A tryptophan on one of the target's helices offers a broad aromatic surface, and the second and third helices of a 65-residue minibinder gather around it. The target is [ribosomal protein bS18]-alanine N-acetyltransferase.

Target sequence: MELGRFRWWHIAEVLRIEQDLFGNEMWSPAMFWNELAQRHFYVVASDGEAVLGYAGLAVSPDEAWVQNIGVRRDAQRRGIGRSLLEALLAEADRRGIKQTLLEVAVDNAPAQRLYATYDFEPVGIRRGYYQPSNTDALVMMRNA

Starting binder sequence: MPVRRSPRVIEDELYELFKGMSEEDARAYIRRQVRQVAPDMSSEEVRELVKFQMEVYYEVLRKRQ

Folding the sequences together gives this model.
């Protein structure tokens, strides 16, 4: 497994992962294209030619937001999500960002536990954040 | 373990981006972004991608009318 820069030609395979993970709540092709156009920091995890996961970080002067982290279902529980998260946090650190935030479904306890091991703490709830499932999001923040 | 910002937040950002643009301005903006992101993409491929992404411009504006 290797980490590399997310290029426009990865979008098609990433969308297949999105479809499997999120169904009708997936990001659209245009959203990924816009992330690249905005020059947000995006990486892919791959095994040879196969994309196993992806992640992105939007950095502003005062804070950074984890835009997404996704890992192909058959590649989960292999530390790929952790590797992707670490790459985003390393970029935030390199940029001198003190606060990094993310939103995670309130019913996604495994993800919340993972983020807690990287010093993310709950700071709020966004009710009905994911639609149409009507799932709340926990907002978590890491202070560097 | 997937995490992501809500698609609705990202759609709202796209709407804010496009709401002040004419169709002509949006097309020029999208073409410029594609050329910056994919400098090696052929002109034919750029044209098809711009055409595809213009559907998003029409859709986000239509939804907010």
């Amino acid at each position: 497994m290797e980490l590399g820069r997310f290029r426009w030609w990865h979008i098609a395979e990433v969308l297949r992962i999105e479809q499997d993970l999120f169904g009708n709540e997936m990001w659209s092709p245009a959203m990924f294209w816009n992330e690249l156009a905005q020059r947000h920091f995006y990486v892919v995890a791959s095994d040879g030619e196969a994309v196993l996961g992806y992640a992105g970080l939007a950095v502003s002067p005062d804070e950074a937001w984890v835009q997404n982290i996704g890992v192909r279902r058959d590649a989960q529980r292999r530390g790929i999500g952790r590797s992707l998260l670490e790459a985003l946090l390393a970029e935030a650190d390199r940029r001198g960002i003190k606060q990094t935030l993310l939103e995670v479904a309130v019913d996604n306890a495994p993800a919340q536990r993972l983020y807690a091991t990287y010093d993310f703490e709950p700071v709020g709830i966004r009710r009905g954040y994911y639609q149409p499932s009507n799932t709340d999001a926990l907002v978590m923040m890491r202070n560097a | 373990m997937p995490v992501r910002r809500s698609p609705r937040v990202i759609e709202d950002e796209l709407y804010e981006l496009f709401k002040g643009m004419s169709e002509e301005d949006a097309r020029a903006y999208i073409r410029r972004q594609v050329r910056q992101v994919a400098p090696d993409m052929s002109s034919e491929e750029v044209r098809e991608l711009v055409k595809f992404q213009m559907e998003v411009y029409y859709e986000v504006l239509r939804k907010r009318q």

That tryptophan is the target's Trp33. Elsewhere, the binder's N-terminal loop runs along target strand residues Gln67 and Ile69, and its first helix begins beside target Trp27 and Met31. All structures and binding changes here come from computational prediction, with nothing measured in the lab. Each variant is compared with the template, the best design up to that point.

## Variant 1: E11P

E11P is predicted to be severely damaging. The binder's Glu11, in helix 1, rests against target Met31, but the proline variant cannot be placed reliably on the target. Proline lacks a backbone NH and probably distorts the helix.

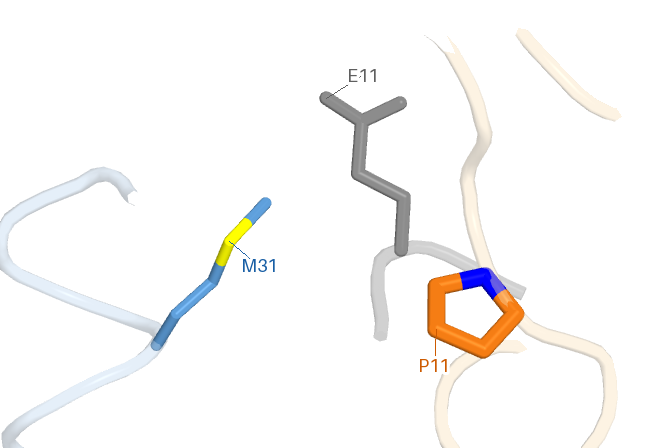
E11P is overlaid on the template's pose near Met31, with the old side chain gray, the new one orange and target residues blue. In every panel, a dashed line is a polar contact in that particular model; the text goes by what most predictions agree on, which may be fewer bonds.

## Variant 2: R5K

With R5K, the binder is predicted to bind more tightly. Its loop residue Arg5 lies against target Trp65 and Gln67 and forms a salt bridge with Glu103, but also approaches the positive Arg126. Lysine gives these up while keeping the backbone hydrogen bonds to target Trp27 and Gln67. Relief of repulsion or crowding may outweigh the lost salt bridge. R5K enters the template.

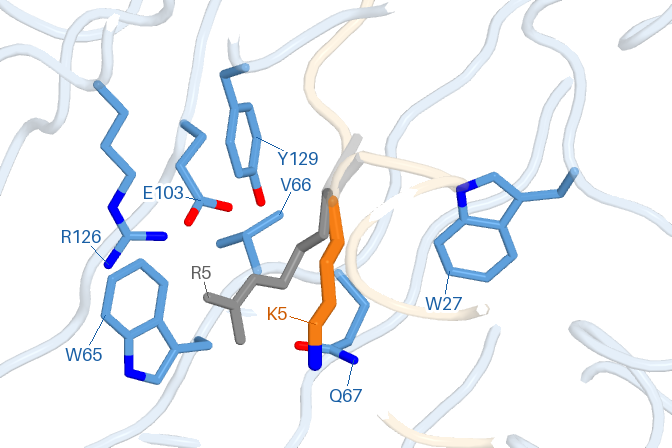
R5K is shown among target Trp27, Trp65, Gln67, Glu103 and Arg126.

## Variant 3: M1F, I10M

Together, M1F and I10M are predicted to be neutral. The binder's Met1 contacts target Gly81, Leu114 and Tyr115, whereas phenylalanine only grazes Asn108 and Ala111. In helix 1, methionine keeps Ile10's contacts with target Trp27 and Met31 and also reaches Glu35. A loss and a gain may cancel, and the template stays.

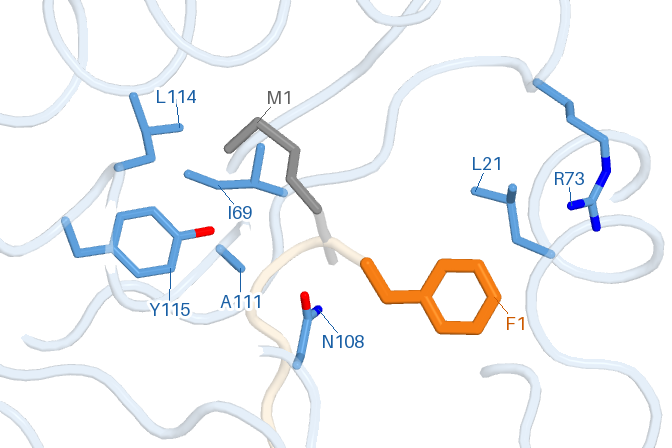
M1F is shown with target Asn108, Ala111, Leu114 and Tyr115.

## Variant 4: S6G

The S6G variant is predicted to bind far more weakly. Just before helix 1, the binder's Ser6 nestles against target Tyr129 and Tyr130 and hydrogen-bonds through its hydroxyl to the Tyr129 backbone. Glycine keeps only its own backbone bond to Tyr129. Losing the side chain probably removes an anchor and loosens the loop, so serine stays.

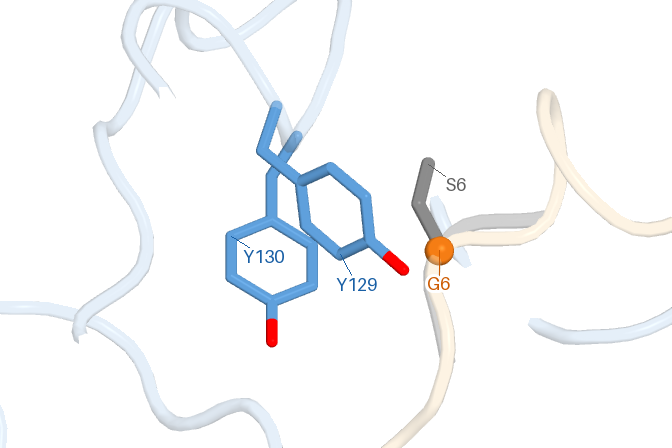
S6G is shown beside target Tyr129 and Tyr130.

## Variant 5: V3A, Q53L

Pairing V3A with Q53L is predicted to be beneficial. At binder position 3, alanine sheds valine's packing against target Val66 and Ile69, keeps the backbone pairing with Ile69 and adds a backbone hydrogen bond to Tyr115. In helix 3, leucine retains Gln53's contact with target Trp33 and adds Ala30, a nonpolar patch that should suit it. Either substitution could be responsible, and both are carried forward.

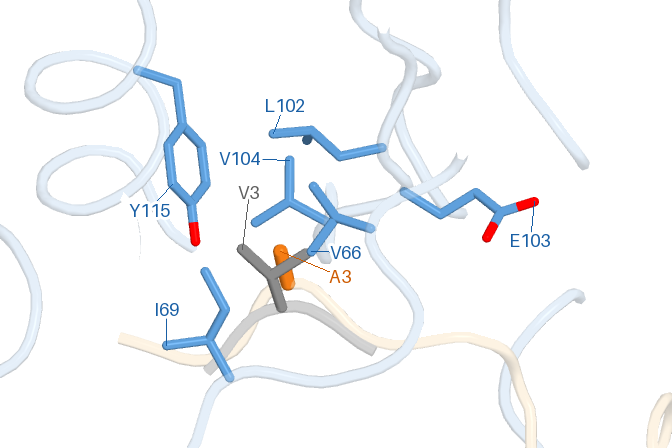
V3A is shown with target Val66, Ile69, Leu102 and Tyr115.

## Variant 6: A3M, R4M, K5V, L49A

The combination of A3M, R4M, K5V and L49A is predicted to be highly deleterious, and no reliable complex emerges. In the template, the binder's Arg4 forms a salt bridge with target Glu18 and hydrogen-bonds to Asn68 and the Glu25 backbone, which methionine's side chain cannot reproduce. Positions 3 and 5 flank this anchor, and Leu49 covers target Trp33. The blame cannot be divided, and the template is unchanged.

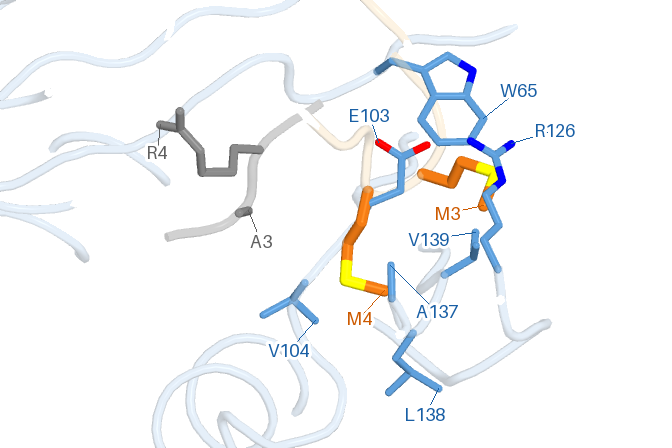
R4M and A3M are overlaid on the template's pose, with target Trp65, Glu103, Val104 and Arg126.

## Variant 7: S6G

On the updated template, S6G is again predicted to be strongly damaging. The binder loses the same hydroxyl bond and tyrosine packing, and its Lys5 now sits near target Arg126, a like charge. Ser6 is retained.

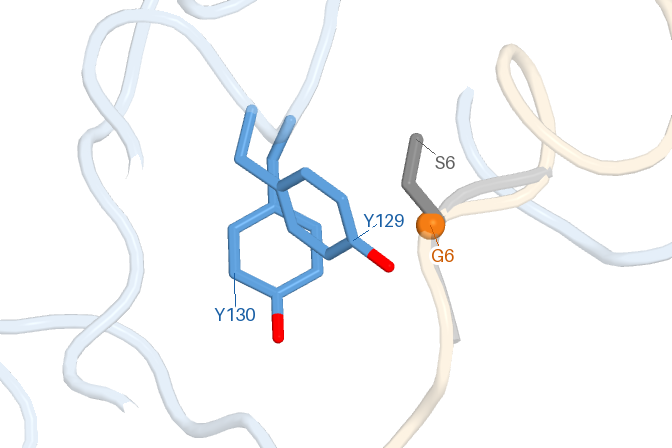
S6G is shown next to target Tyr129 and Tyr130.

## Variant 8: I10M, E11D, L17I, V56I

A variant carrying I10M, E11D, L17I and V56I is predicted to bind more tightly. In binder helix 1, Met10 again extends to target Glu35, Asp11 keeps glutamate's contact with Met31, and Ile17 brushes Asn34 where leucine had no steady partner. In helix 3, the larger Ile56 adds target Pro29 to valine's contact with Ala30. The binder's Leu14 also settles against target Ala30 and Asn34. Fuller packing is a plausible explanation, though no single substitution can be credited. All four join the template.

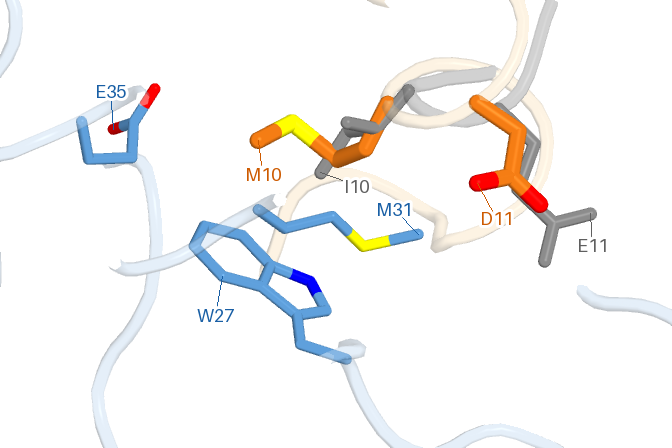
I10M and E11D are shown against target Trp27, Met31 and Glu35.

## Variant 9: M1S, Q33V

M1S with Q33V is predicted to be deleterious. The binder's Met1 now touches target Gln76 and hydrogen-bonds through its backbone to Tyr115, while serine makes only a backbone bond to Asn108. In binder helix 2, valine keeps Gln33's contact with target Ala37 but cannot hydrogen-bond to Asn34. Either loss could matter, and neither substitution is kept.

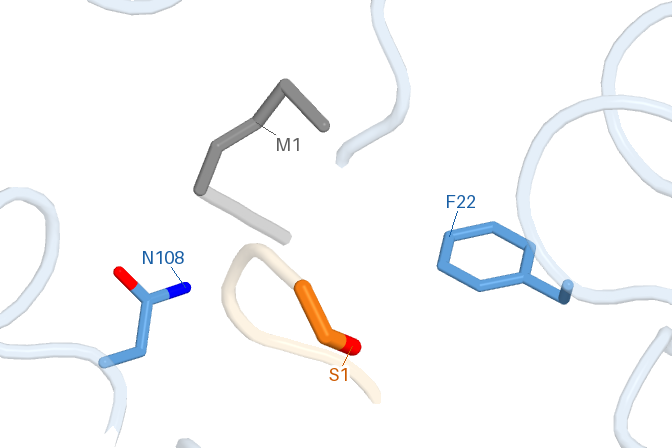
M1S is shown near target Phe22 and Asn108, with the old binder overlaid on the new pose.

## Variant 10: S6G, M41L

Combining S6G and M41L yields a design predicted to bind much more weakly. At binder loop position 41, leucine contacts target Trp8 just as methionine does. Gly6 again loses serine's grip on target Tyr129 and Tyr130, which is probably enough to explain the drop. The template stands.

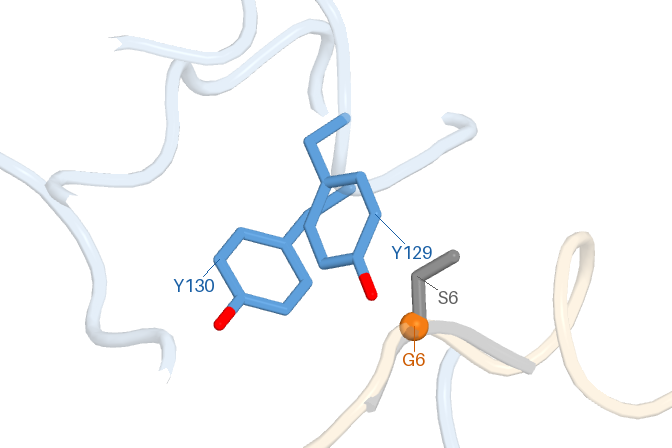
S6G is shown with target Tyr129 and Tyr130.

## Variant 11: S6G

Alone on this template, S6G is predicted to be severely deleterious. The binder's hydroxyl bond to target Tyr129 and its tyrosine packing disappear as before, so gains elsewhere do not appear to make Ser6 dispensable. It stays.

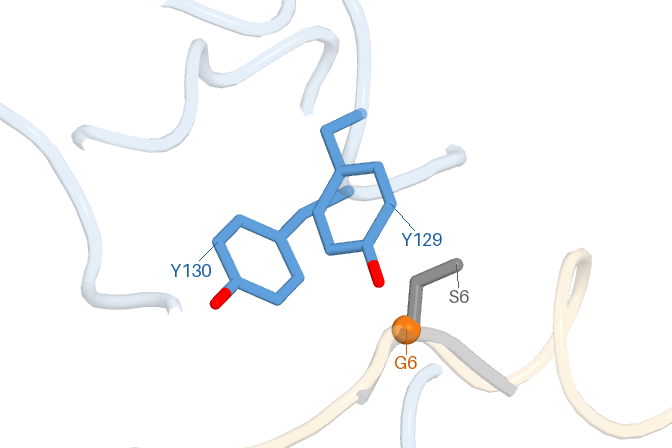
S6G is shown alongside target Tyr129 and Tyr130.

## Variant 12: P7I, L14K, Y29F, L49E

P7I, L14K, Y29F and L49E are jointly predicted to be very damaging. At the start of binder helix 1, isoleucine adds target Trp27 and Met31 to proline's contact with Glu25, while Lys14 trades target Asn34 for Met31. Phe29 loses tyrosine's faint contact with target Gln38, and Glu49 still lies on target Trp33, adding a hydrogen bond. The contacts do not explain so large a drop, though placing charges on nonpolar surfaces may be costly. None is adopted.

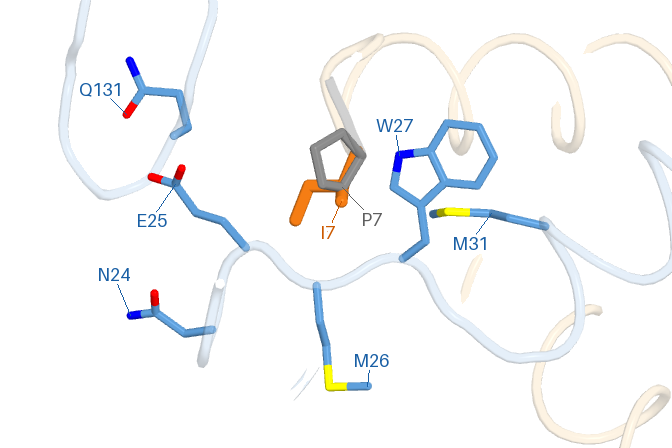
P7I is shown with target Glu25, Trp27 and Met31.

## Variant 13: V34R, V37I

With V34R and V37I in helix 2, the binder is predicted to bind more weakly. Arginine abandons Val34's contact with target Trp33. Isoleucine touches the same target residues as Val37, namely Trp8, Trp33, Leu36 and Ala37, but its extra bulk may shift the helix, since binder Gln36 loses its hydrogen bond to the Ala37 backbone. Both valines stay.

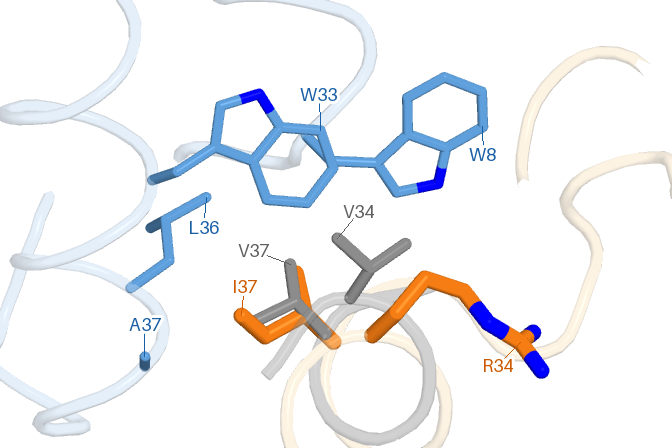
V37I and V34R are shown near target Trp8, Trp33, Leu36 and Ala37.

## Variant 14: P2G, V34R, L49F, I56V

The set P2G, V34R, L49F and I56V is predicted to be tolerated. Binder Gly2 exchanges proline's contact with target Phe22 for backbone pairing with Ile69. Arg34 only skims target Trp33, Phe49 covers it as leucine does, and Val56 loses target Pro29. Arg34 and the loss of binder Gln36's hydrogen bond both recur here, so neither is necessarily harmful, although other changes may compensate. The template is unchanged.

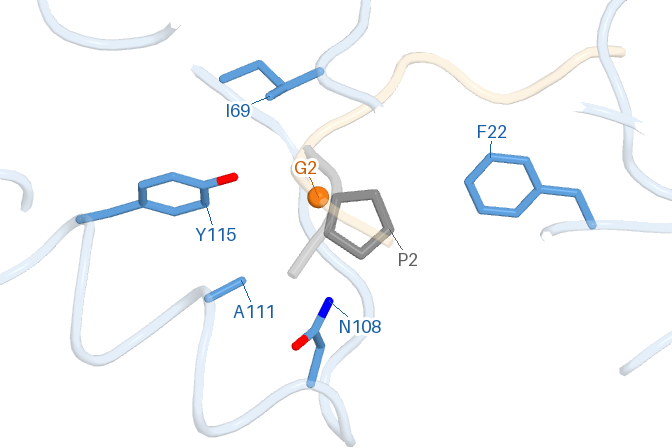
P2G is shown with target Phe22, Ile69 and Tyr115.

## Variant 15: P7A

P7A is predicted to be neutral. The binder's Pro7 rests on target Glu25, whereas alanine makes glancing contacts with Glu25, Met26, Trp27 and Met31. The proline ring appears inessential, but with no gain it stays.

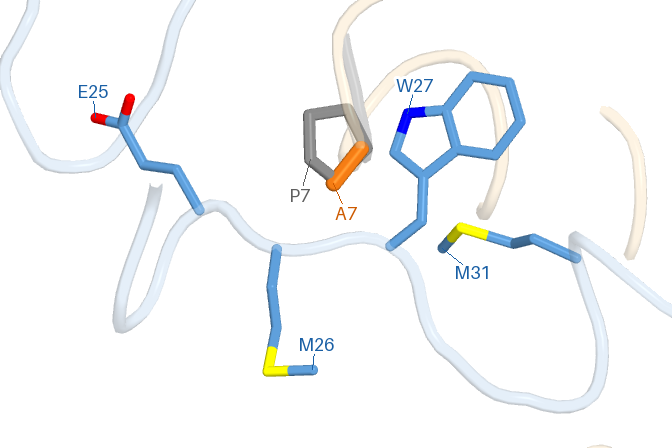
P7A is shown beside target Glu25, Met26, Trp27 and Met31.

## Variant 16: M1S, K5E, I17V, Q36R

Introducing M1S, K5E, I17V and Q36R is predicted to be highly damaging, leaving no dependable binding pose. In the template, binder Met1 touches target Gln76, Lys5 pairs with the Gln67 backbone, Ile17 brushes Asn34 and Gln36 bonds to the Ala37 backbone. A glutamate at position 5 might be repelled by target Glu103, but no substitution is isolated. All are discarded.

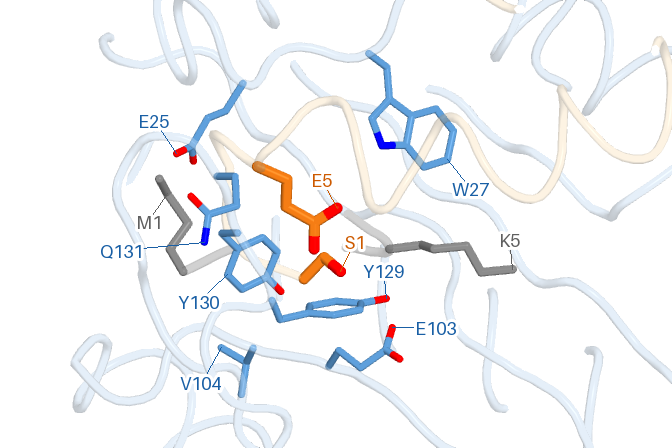
M1S and K5E are overlaid on the template's pose, with target Glu25, Trp27, Glu103 and Tyr130.

## Variant 17: M1S, A38G

The M1S and A38G variant is predicted to bind more weakly. Binder Ser1 again swaps methionine's contacts for a backbone bond to target Asn108. In the loop after helix 2, Ala38 fits against target Trp8 and Trp33, whereas glycine merely grazes Trp8. Both substitutions remove nonpolar contact, which may explain the decline, and neither is kept.

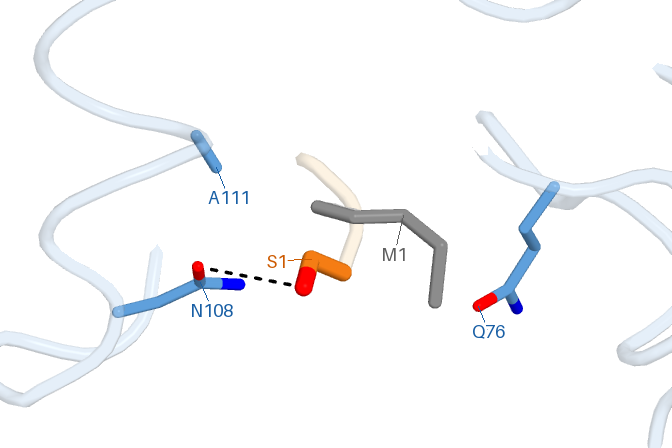
M1S is shown with target Gln76, Asn108 and Ala111.

## What the target wants

The best design is variant 8, which carries V3A, R5K, I10M, E11D, L17I, Q53L and V56I and is predicted to bind far more tightly than the starting binder.

Final binder sequence: MPARKSPRVMDDELYEIFKGMSEEDARAYIRRQVRQVAPDMSSEEVRELVKFLMEIYYEVLRKRQ

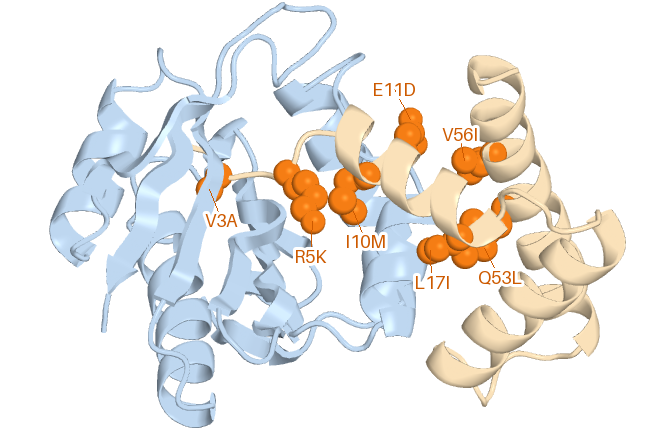
The final complex is shown with the target pale blue, the binder pale orange and the side chains that differ from the start as orange spheres.

The predictions favor a binder whose N-terminal loop pairs its backbone with target Gln67 and Ile69. The clearest requirement is Ser6, whose small hydroxyl-bearing side chain fits against target Tyr129 and Tyr130. Lysine is preferred to arginine at position 5, and alanine suits position 3. Arg4, with its salt bridge to target Glu18, looks like another anchor, though it is never changed alone.

On the helices and their connecting loop, the predictions favor nonpolar side chains: Met10 against target Trp27 and Met31, Leu53 and Ile56 over Pro29 and Ala30, and Val37, Ala38 and leucine or phenylalanine at position 49 around Trp33. Most of this evidence comes from combined substitutions.

Above all, the predictions argue against glycine at binder position 6 and proline at position 11. Less certainly, they disfavor serine at position 1, glutamate at position 5, charges at positions 14 and 49, and extra bulk at position 37.